Reading a minibinder's interface with a bacterial heavy metal transporter

The starting design is a helical minibinder of 80 residues. It lays its second and third helices against a bacterial heavy metal transporter, whose sequence here may be just one domain of the protein.

Target: MESVTLRVPNISCGHCVKTIQRVVLDEVPGVATVSGDHETKTVTITFDAPATLDAIVATMTEWNYAPDR

Starting design: SMVVRAKAKEVQSLVKEIERLKPGLSAEEKALIRVIMNETATLMEAVEASGLSAEERERKTRIAVGILDSNIKELKRILN

Predicted complex (target, then binder):
Amino acid sequence: MESVTLRVPNISCGHCVKTIQRVVLDEVPGVATVSGDHETKTVTITFDAPATLDAIVATMTEWNYAPDR
Amino acid sequence: SMVVRAKAKEVQSLVKEIERLKPGLSAEEKALIRVIMNETATLMEAVEASGLSAEERERKTRIAVGILDSNIKELKRILN
């Protein structure tokens, strides 16, 4: 189980975090949890294979929530 | 996608109605509406992207519908 915290500049409210949760959990097999803090504009994601960080980032980018690398 | 376009149009109609009927929105409500409008445009672009296989378009459509339905519910809550 890996954990990553990503800064996502486009997060502006709690709604943004909910959208990120939906798309990441629905599209990236192997993601276990997605939590976020809209005040710091961050999300924390826990995952195992087959999920990869690259797949998570690509999915978030596709739906307009590209994280800082 | 006719379904995503119809739901995107419903979002736009609800925003227009809110702007007409609720001139005293809080800063939080205004920010939420702005985010919903941006998400709706992104969802349309993702579903309508060129080069998608039929399976990819169907998957993206399903995800977009789920997000749009949630956004419509949030806008209706503001309106009421």

From helix 2, binder L32 rests against target H15, and binder V35 against target C13, H15 and C16. Binder E39 hydrogen bonds to target H15, T19 and Y65, while binder T42, L43 and A46 gather around target W63. From helix 3, binder R59 and K60 form salt bridges with target E27 and E62 respectively. Binder I63 meets target E27 and W63, binder I67 meets target R22, and binder N71 and E74 hydrogen bond to target H15.

All structures and binding outcomes here are computed, and none has been measured. Each candidate makes substitutions in the binder and is compared with the working design, the best one so far.

Is the E39V/L43Q/N71L candidate better, worse or tied?

Prediction: Far worse. The model cannot place this binder on the target with confidence, so the new contacts are unknown. Valine at 39 on helix 2 and leucine at 71 on helix 3 cannot make the side-chain hydrogen bonds those positions made to target H15. Glutamine at 43 puts a polar group beside target W63. Losing the hydrogen bonds is a plausible cause, but no single substitution can be blamed. The starting design stays.

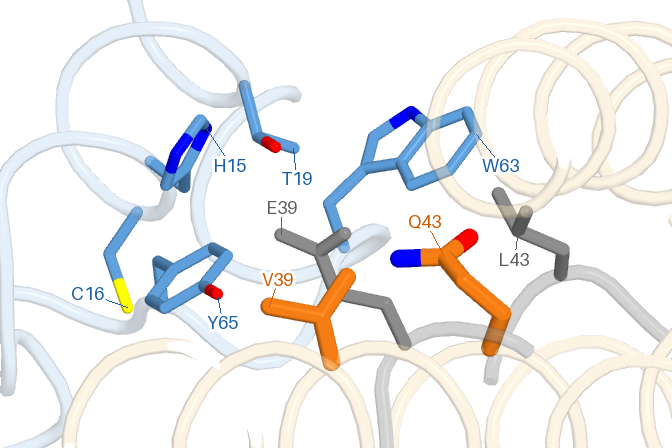
E39V and L43Q near target H15, T19, W63 and Y65, with old side chains in gray, new ones in orange and target residues in blue. Only one of the repeated predictions is pictured each time, with dashes for its possible hydrogen bonds; a bond that most other predictions lack is treated as absent in the text.

Could E74Q give the binder a tighter predicted hold on the target?

Prediction: No, a looser hold. On helix 3, glutamine keeps the hydrogen bond that glutamate made to target H15, but it has no charge. A carboxylate may be the better partner for that histidine. Binder T42 also loses touch with target W63, some way from the substitution. E74 is kept.

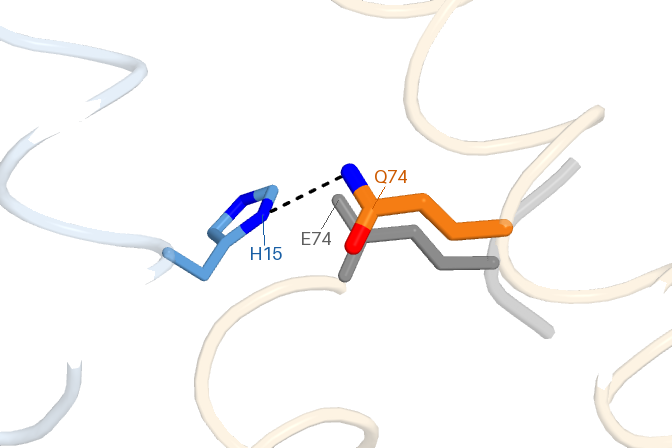
E74Q beside target H15.

Does V35S/E39R/N71L compromise recognition of the target?

Prediction: Yes, severely, and no reliable binding arrangement emerges. Serine on helix 2 offers less nonpolar surface than the valine that lay against target C13, H15 and C16. Arginine reverses the charge at 39, and leucine again removes the polar group at 71. All three face target H15 in the working design, so that patch probably suffers from their combined effect. None is kept.

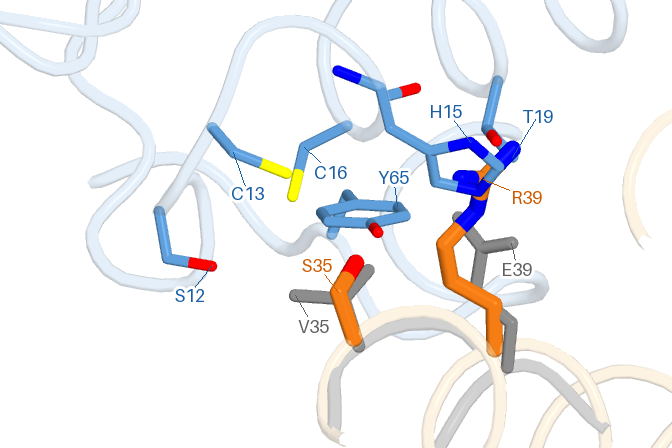
V35S and E39R, with the variant laid onto the earlier design's pose, near target C13, H15, C16, T19 and Y65.

Does I63K/E74D help or hurt?

Prediction: It hurts badly, leaving the binder's placement uncertain. Both positions lie on helix 3. Binder I63 sat against target E27 and W63, and although lysine might pair with the glutamate, it replaces a branched hydrophobic group with a flexible, charged one. Aspartate at 74 keeps the charge but has less reach toward target H15. Either could be responsible, and both are dropped.

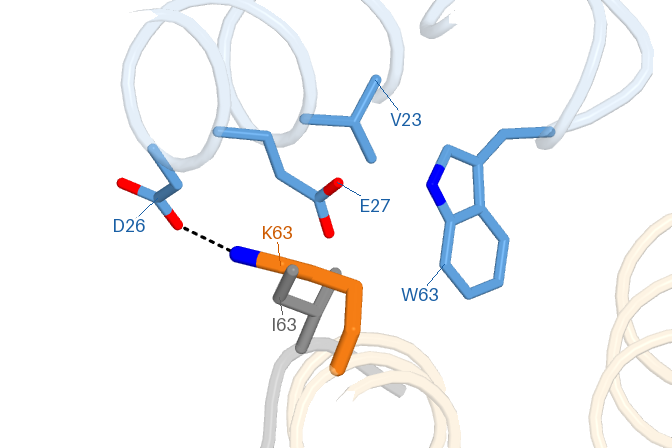
I63K among target V23, D26, E27 and W63.

How does E39Y/R59Y/I67F rate: better, worse or a tie?

Prediction: Far worse, again without a trustworthy model of the complex. Aromatic rings replace the hydrogen-bonding glutamate on helix 2 and two residues on helix 3: the arginine paired with target E27 and the isoleucine against target R22. The combined bulk and the missing salt bridge may both matter, though this says little about any one ring. The starting design remains in place.

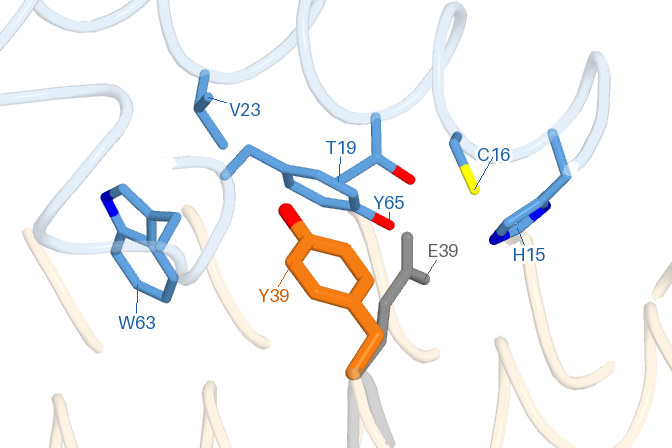
E39Y, with the variant laid onto the earlier design's pose, near target H15, T19, W63 and Y65.

Might S13A/E19Q/A46V tighten the binder's modelled grip?

Prediction: Yes, by a large margin. Binder positions 13 and 19, on helix 1, have no lasting contact with the target before or after. On helix 2, A46 touched only target W63, whereas the larger valine reaches target E62 as well. Helix 3 also gains: binder K60 forms a salt bridge with target E27, binder I63 meets target D26, and binder I67 meets target W63.

Some contacts fade, namely binder V35 with target C13, binder L43 with target W63, and the close packing of binder R59 against target E27. Better filling of the space beside the tryptophan is a reasonable explanation for the gain, but A46V is never tested alone. All three substitutions enter the working design.

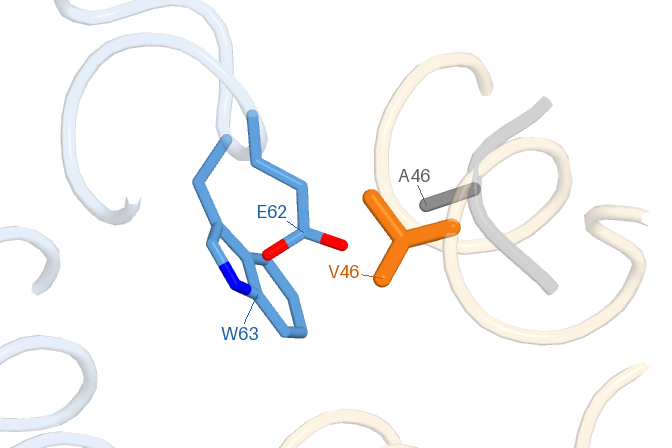
A46V beside target E62 and W63.

Does L43N impair recognition of the target?

Prediction: No, recognition improves. By now the leucine on helix 2 only grazes target W63, and asparagine does the same. The new contacts appear on helix 3, where binder A64 meets target W63 and binder I67 meets target T19. The smaller side chain may let that helix settle closer. L43N is carried forward.

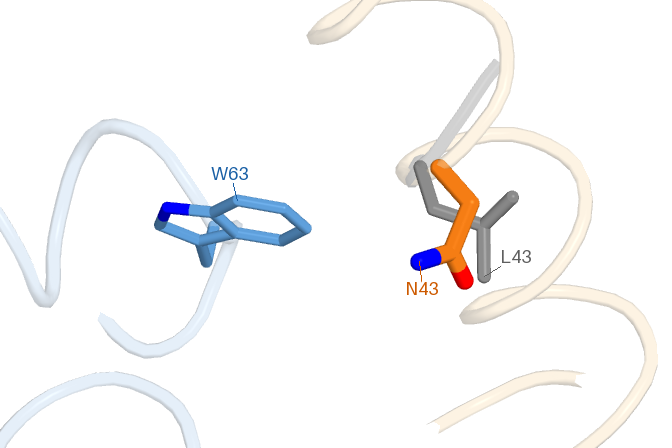
L43N next to target W63.

Is E39W/T42N/V46Y a help or a hindrance?

Prediction: A major hindrance. All three lie on helix 2. Tryptophan at 39 touches target W63 but gives up the hydrogen bonds to target H15, T19 and Y65. Binder T42 lay against target W63 and N64, while asparagine only brushes N64. Tyrosine at 46 just skims target E62, losing valine's fit against E62 and W63.

Elsewhere, binder V35, V47 and R59 pick up target C13, W63 and E62 respectively. However, binder K60 loses its salt bridge to target E27, and binder I63 leaves target V23 and D26. The pattern suggests that added bulk shifts the binder off its seat. The candidate is set aside.

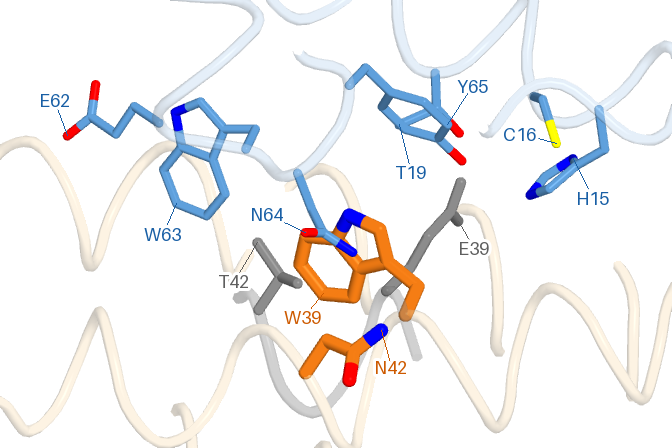
E39W and T42N near target H15, T19, W63, N64 and Y65.

Which tag fits E39K: better, worse or tie?

Prediction: Worse, and by a lot. Lysine still touches and hydrogen bonds to target T19, but the bonds from this helix 2 position to target H15 and Y65 are gone. Binder N71 also loses its bond to target H15, and binder T42 and A64 part from target N64 and W63 respectively. Binder E74 gains some contact with the histidine. Since this substitution stands alone, it suggests that a positive amine suits the site poorly. E39 stays.

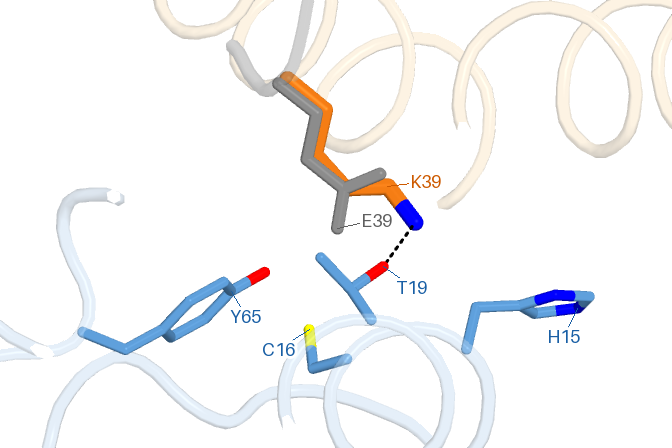
E39K near target H15, C16, T19 and Y65.

Could I18V strengthen the predicted hold?

Prediction: No, the hold stays similar. Position 18 is on helix 1, and neither isoleucine nor valine makes steady contact with the target. The binder appears to tolerate losing a methyl group there, and the working design is unchanged.

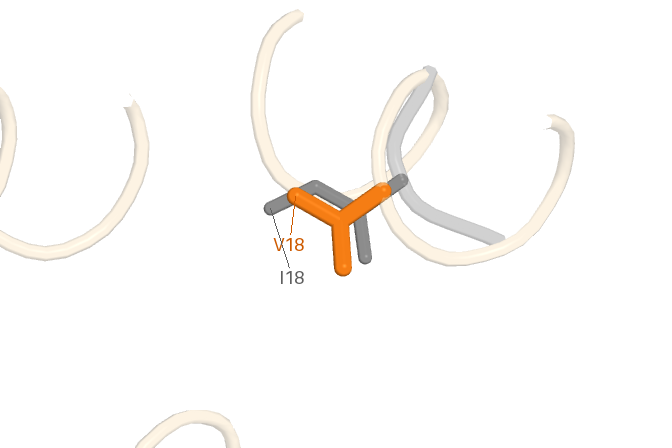
I18V, with no target residue close enough to be drawn.

Does recognition suffer with E39D/A64F?

Prediction: Yes, it is compromised. The shorter aspartate on helix 2 keeps the hydrogen bond to target Y65 but loses target H15 and T19, suggesting that charge without reach is insufficient. On helix 3, alanine touched target W63, whereas phenylalanine finds no stable partner. Binder N43 gains contact with that tryptophan, but binder T42 and I67 lose it, and I67 also leaves target T19. The two substitutions' effects cannot be separated, and neither is kept.

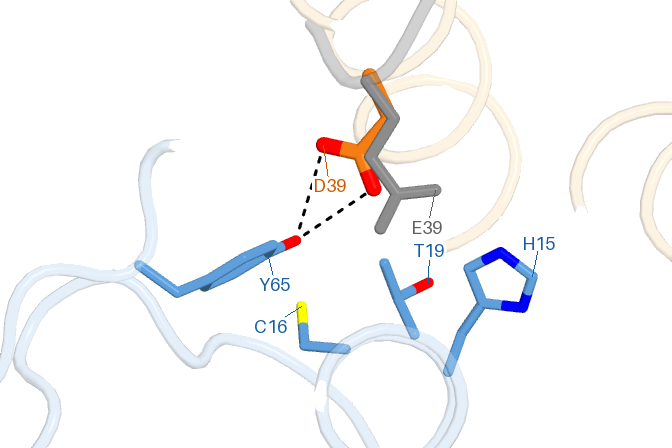
E39D near target H15, C16, T19 and Y65.

Will E39M/V46M/A64K help or hurt?

Prediction: It hurts greatly, and the model finds no convincing way to dock the binder. Methionine at 39 cannot reproduce glutamate's hydrogen bonding. Methionine at 46 and lysine at 64 put long, flexible chains where compact residues on helices 2 and 3 flanked target W63. Crowding there is possible but unconfirmed. The working design stands.

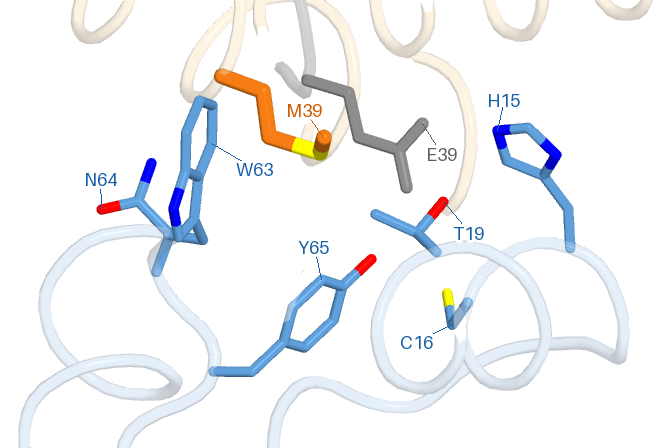
E39M near target H15, T19, W63 and Y65.

Does L21E come out better, worse or tied?

Prediction: A tie. Leucine and glutamate differ sharply in chemistry, but neither engages the target from this spot on helix 1, which probably explains the indifference. L21 is retained.

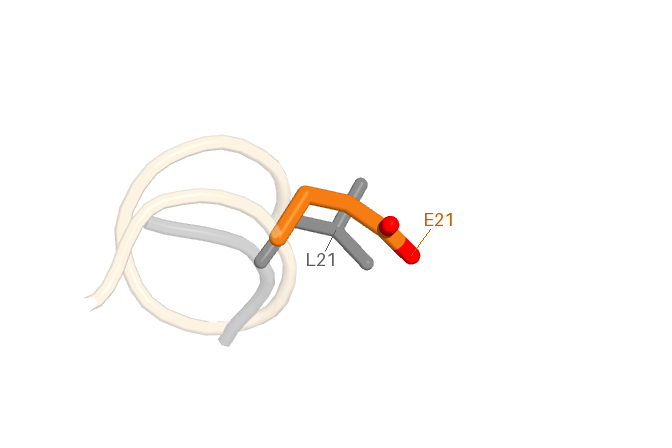
L21E, with no target residue near enough to be shown.

Could A49R give a firmer modelled grip?

Prediction: No, the grip is about the same. Alanine, in the loop after helix 2, has no steady target contact, while arginine forms a salt bridge with target E62. An exposed ion pair competes with water and restrains a flexible side chain, which may cancel its benefit. A49R is not adopted.

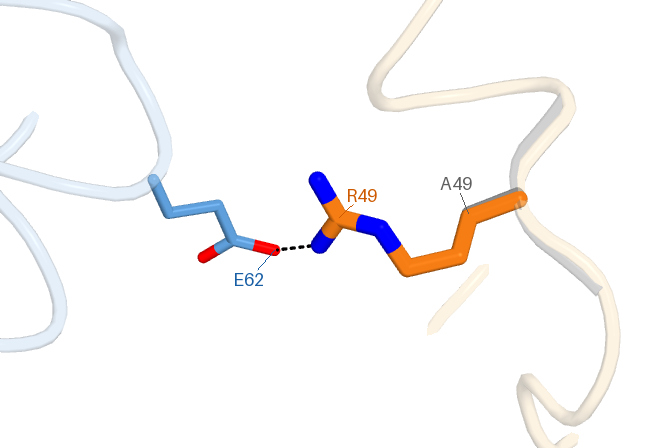
A49R beside target E62.

Does A31V/E45R compromise recognition?

Prediction: No, recognition improves. Neither original residue on helix 2 held a contact with the target. Valine at 31 now rests against target S12, and arginine at 45 hydrogen bonds to the backbone of target E62. The pair extends the interface at both ends, and removing a negative charge near target E62 may also help. Credit cannot be divided between them, and both are carried forward.

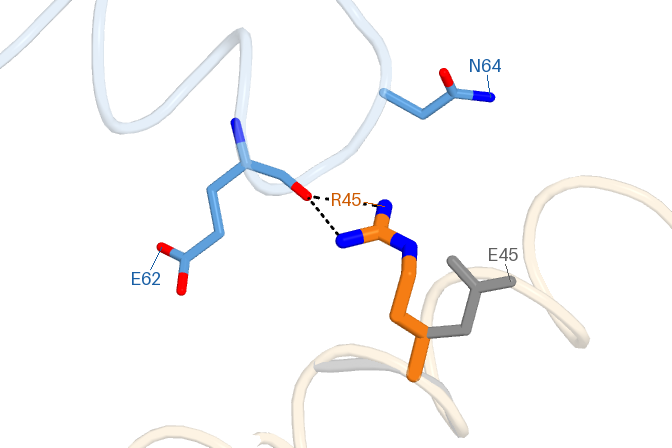
E45R near target E62 and N64.

Does E39F help or hurt?

Prediction: Neither. Phenylalanine gives up the hydrogen bonds to target H15, T19 and Y65, and instead lies against target T19, W63 and Y65. Binder V31 gains target C13, while binder A64 and I67 lose target W63, and I67 also loses target T19. Ring packing apparently makes up for the lost bonds, so glutamate is not the only workable residue here. The earlier candidates with tyrosine or tryptophan at 39 carried other substitutions, so they do not rule out aromatics. With no gain, E39 is kept.

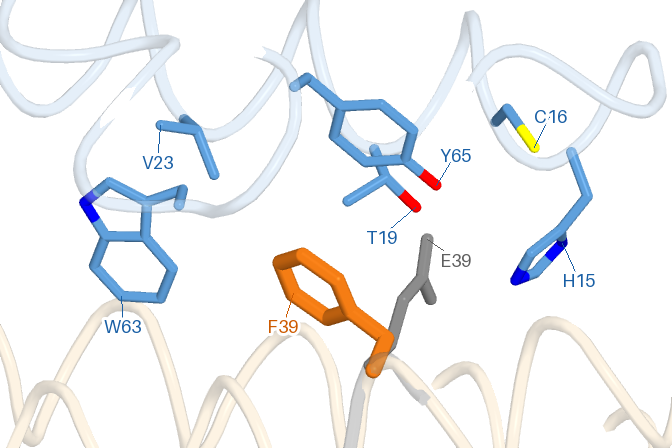
E39F among target H15, T19, W63 and Y65.

The best design overall carries S13A/E19Q/A31V/L43N/E45R/A46V. It is predicted to bind far better than the start, and its interface is modelled with confidence.

Final design: SMVVRAKAKEVQALVKEIQRLKPGLSAEEKVLIRVIMNETATNMRVVEASGLSAEERERKTRIAVGILDSNIKELKRILN

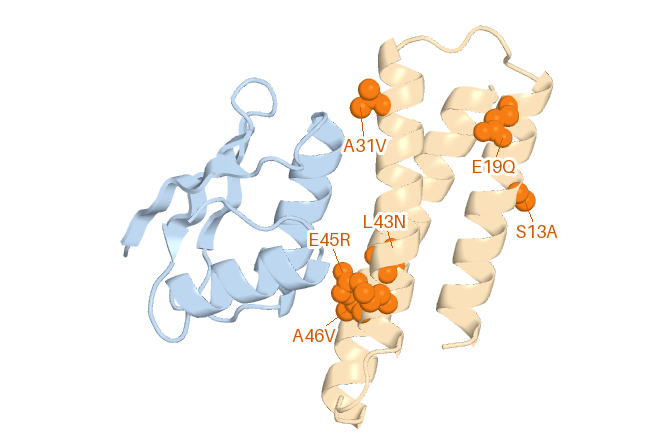
The whole final complex, with the target in pale blue, the binder in pale orange and side chains that differ from the start as orange spheres.

What does this target want from a binder?

The predictions favor a close fit around target W63, built from binder T42, V46, I63, A64 and I67, with asparagine preferred to leucine at 43. At binder position 39 they favor glutamate, which reaches target H15, T19 and Y65, although phenylalanine does about as well. Near target H15 and C16, the best design keeps nonpolar L32 and V35 and polar N71, and glutamate beats glutamine at 74. Binder R59 and K60 supply positive charge for target E27 and E62, while V31 and R45 together extend the edges.

The predictions argue against lysine at 39 and, less directly, against combinations that place long or bulky side chains at 46 or 64 or a charge at 63. They show no reward for I18V or L21E away from the interface, or for an extra salt bridge from the loop at 49.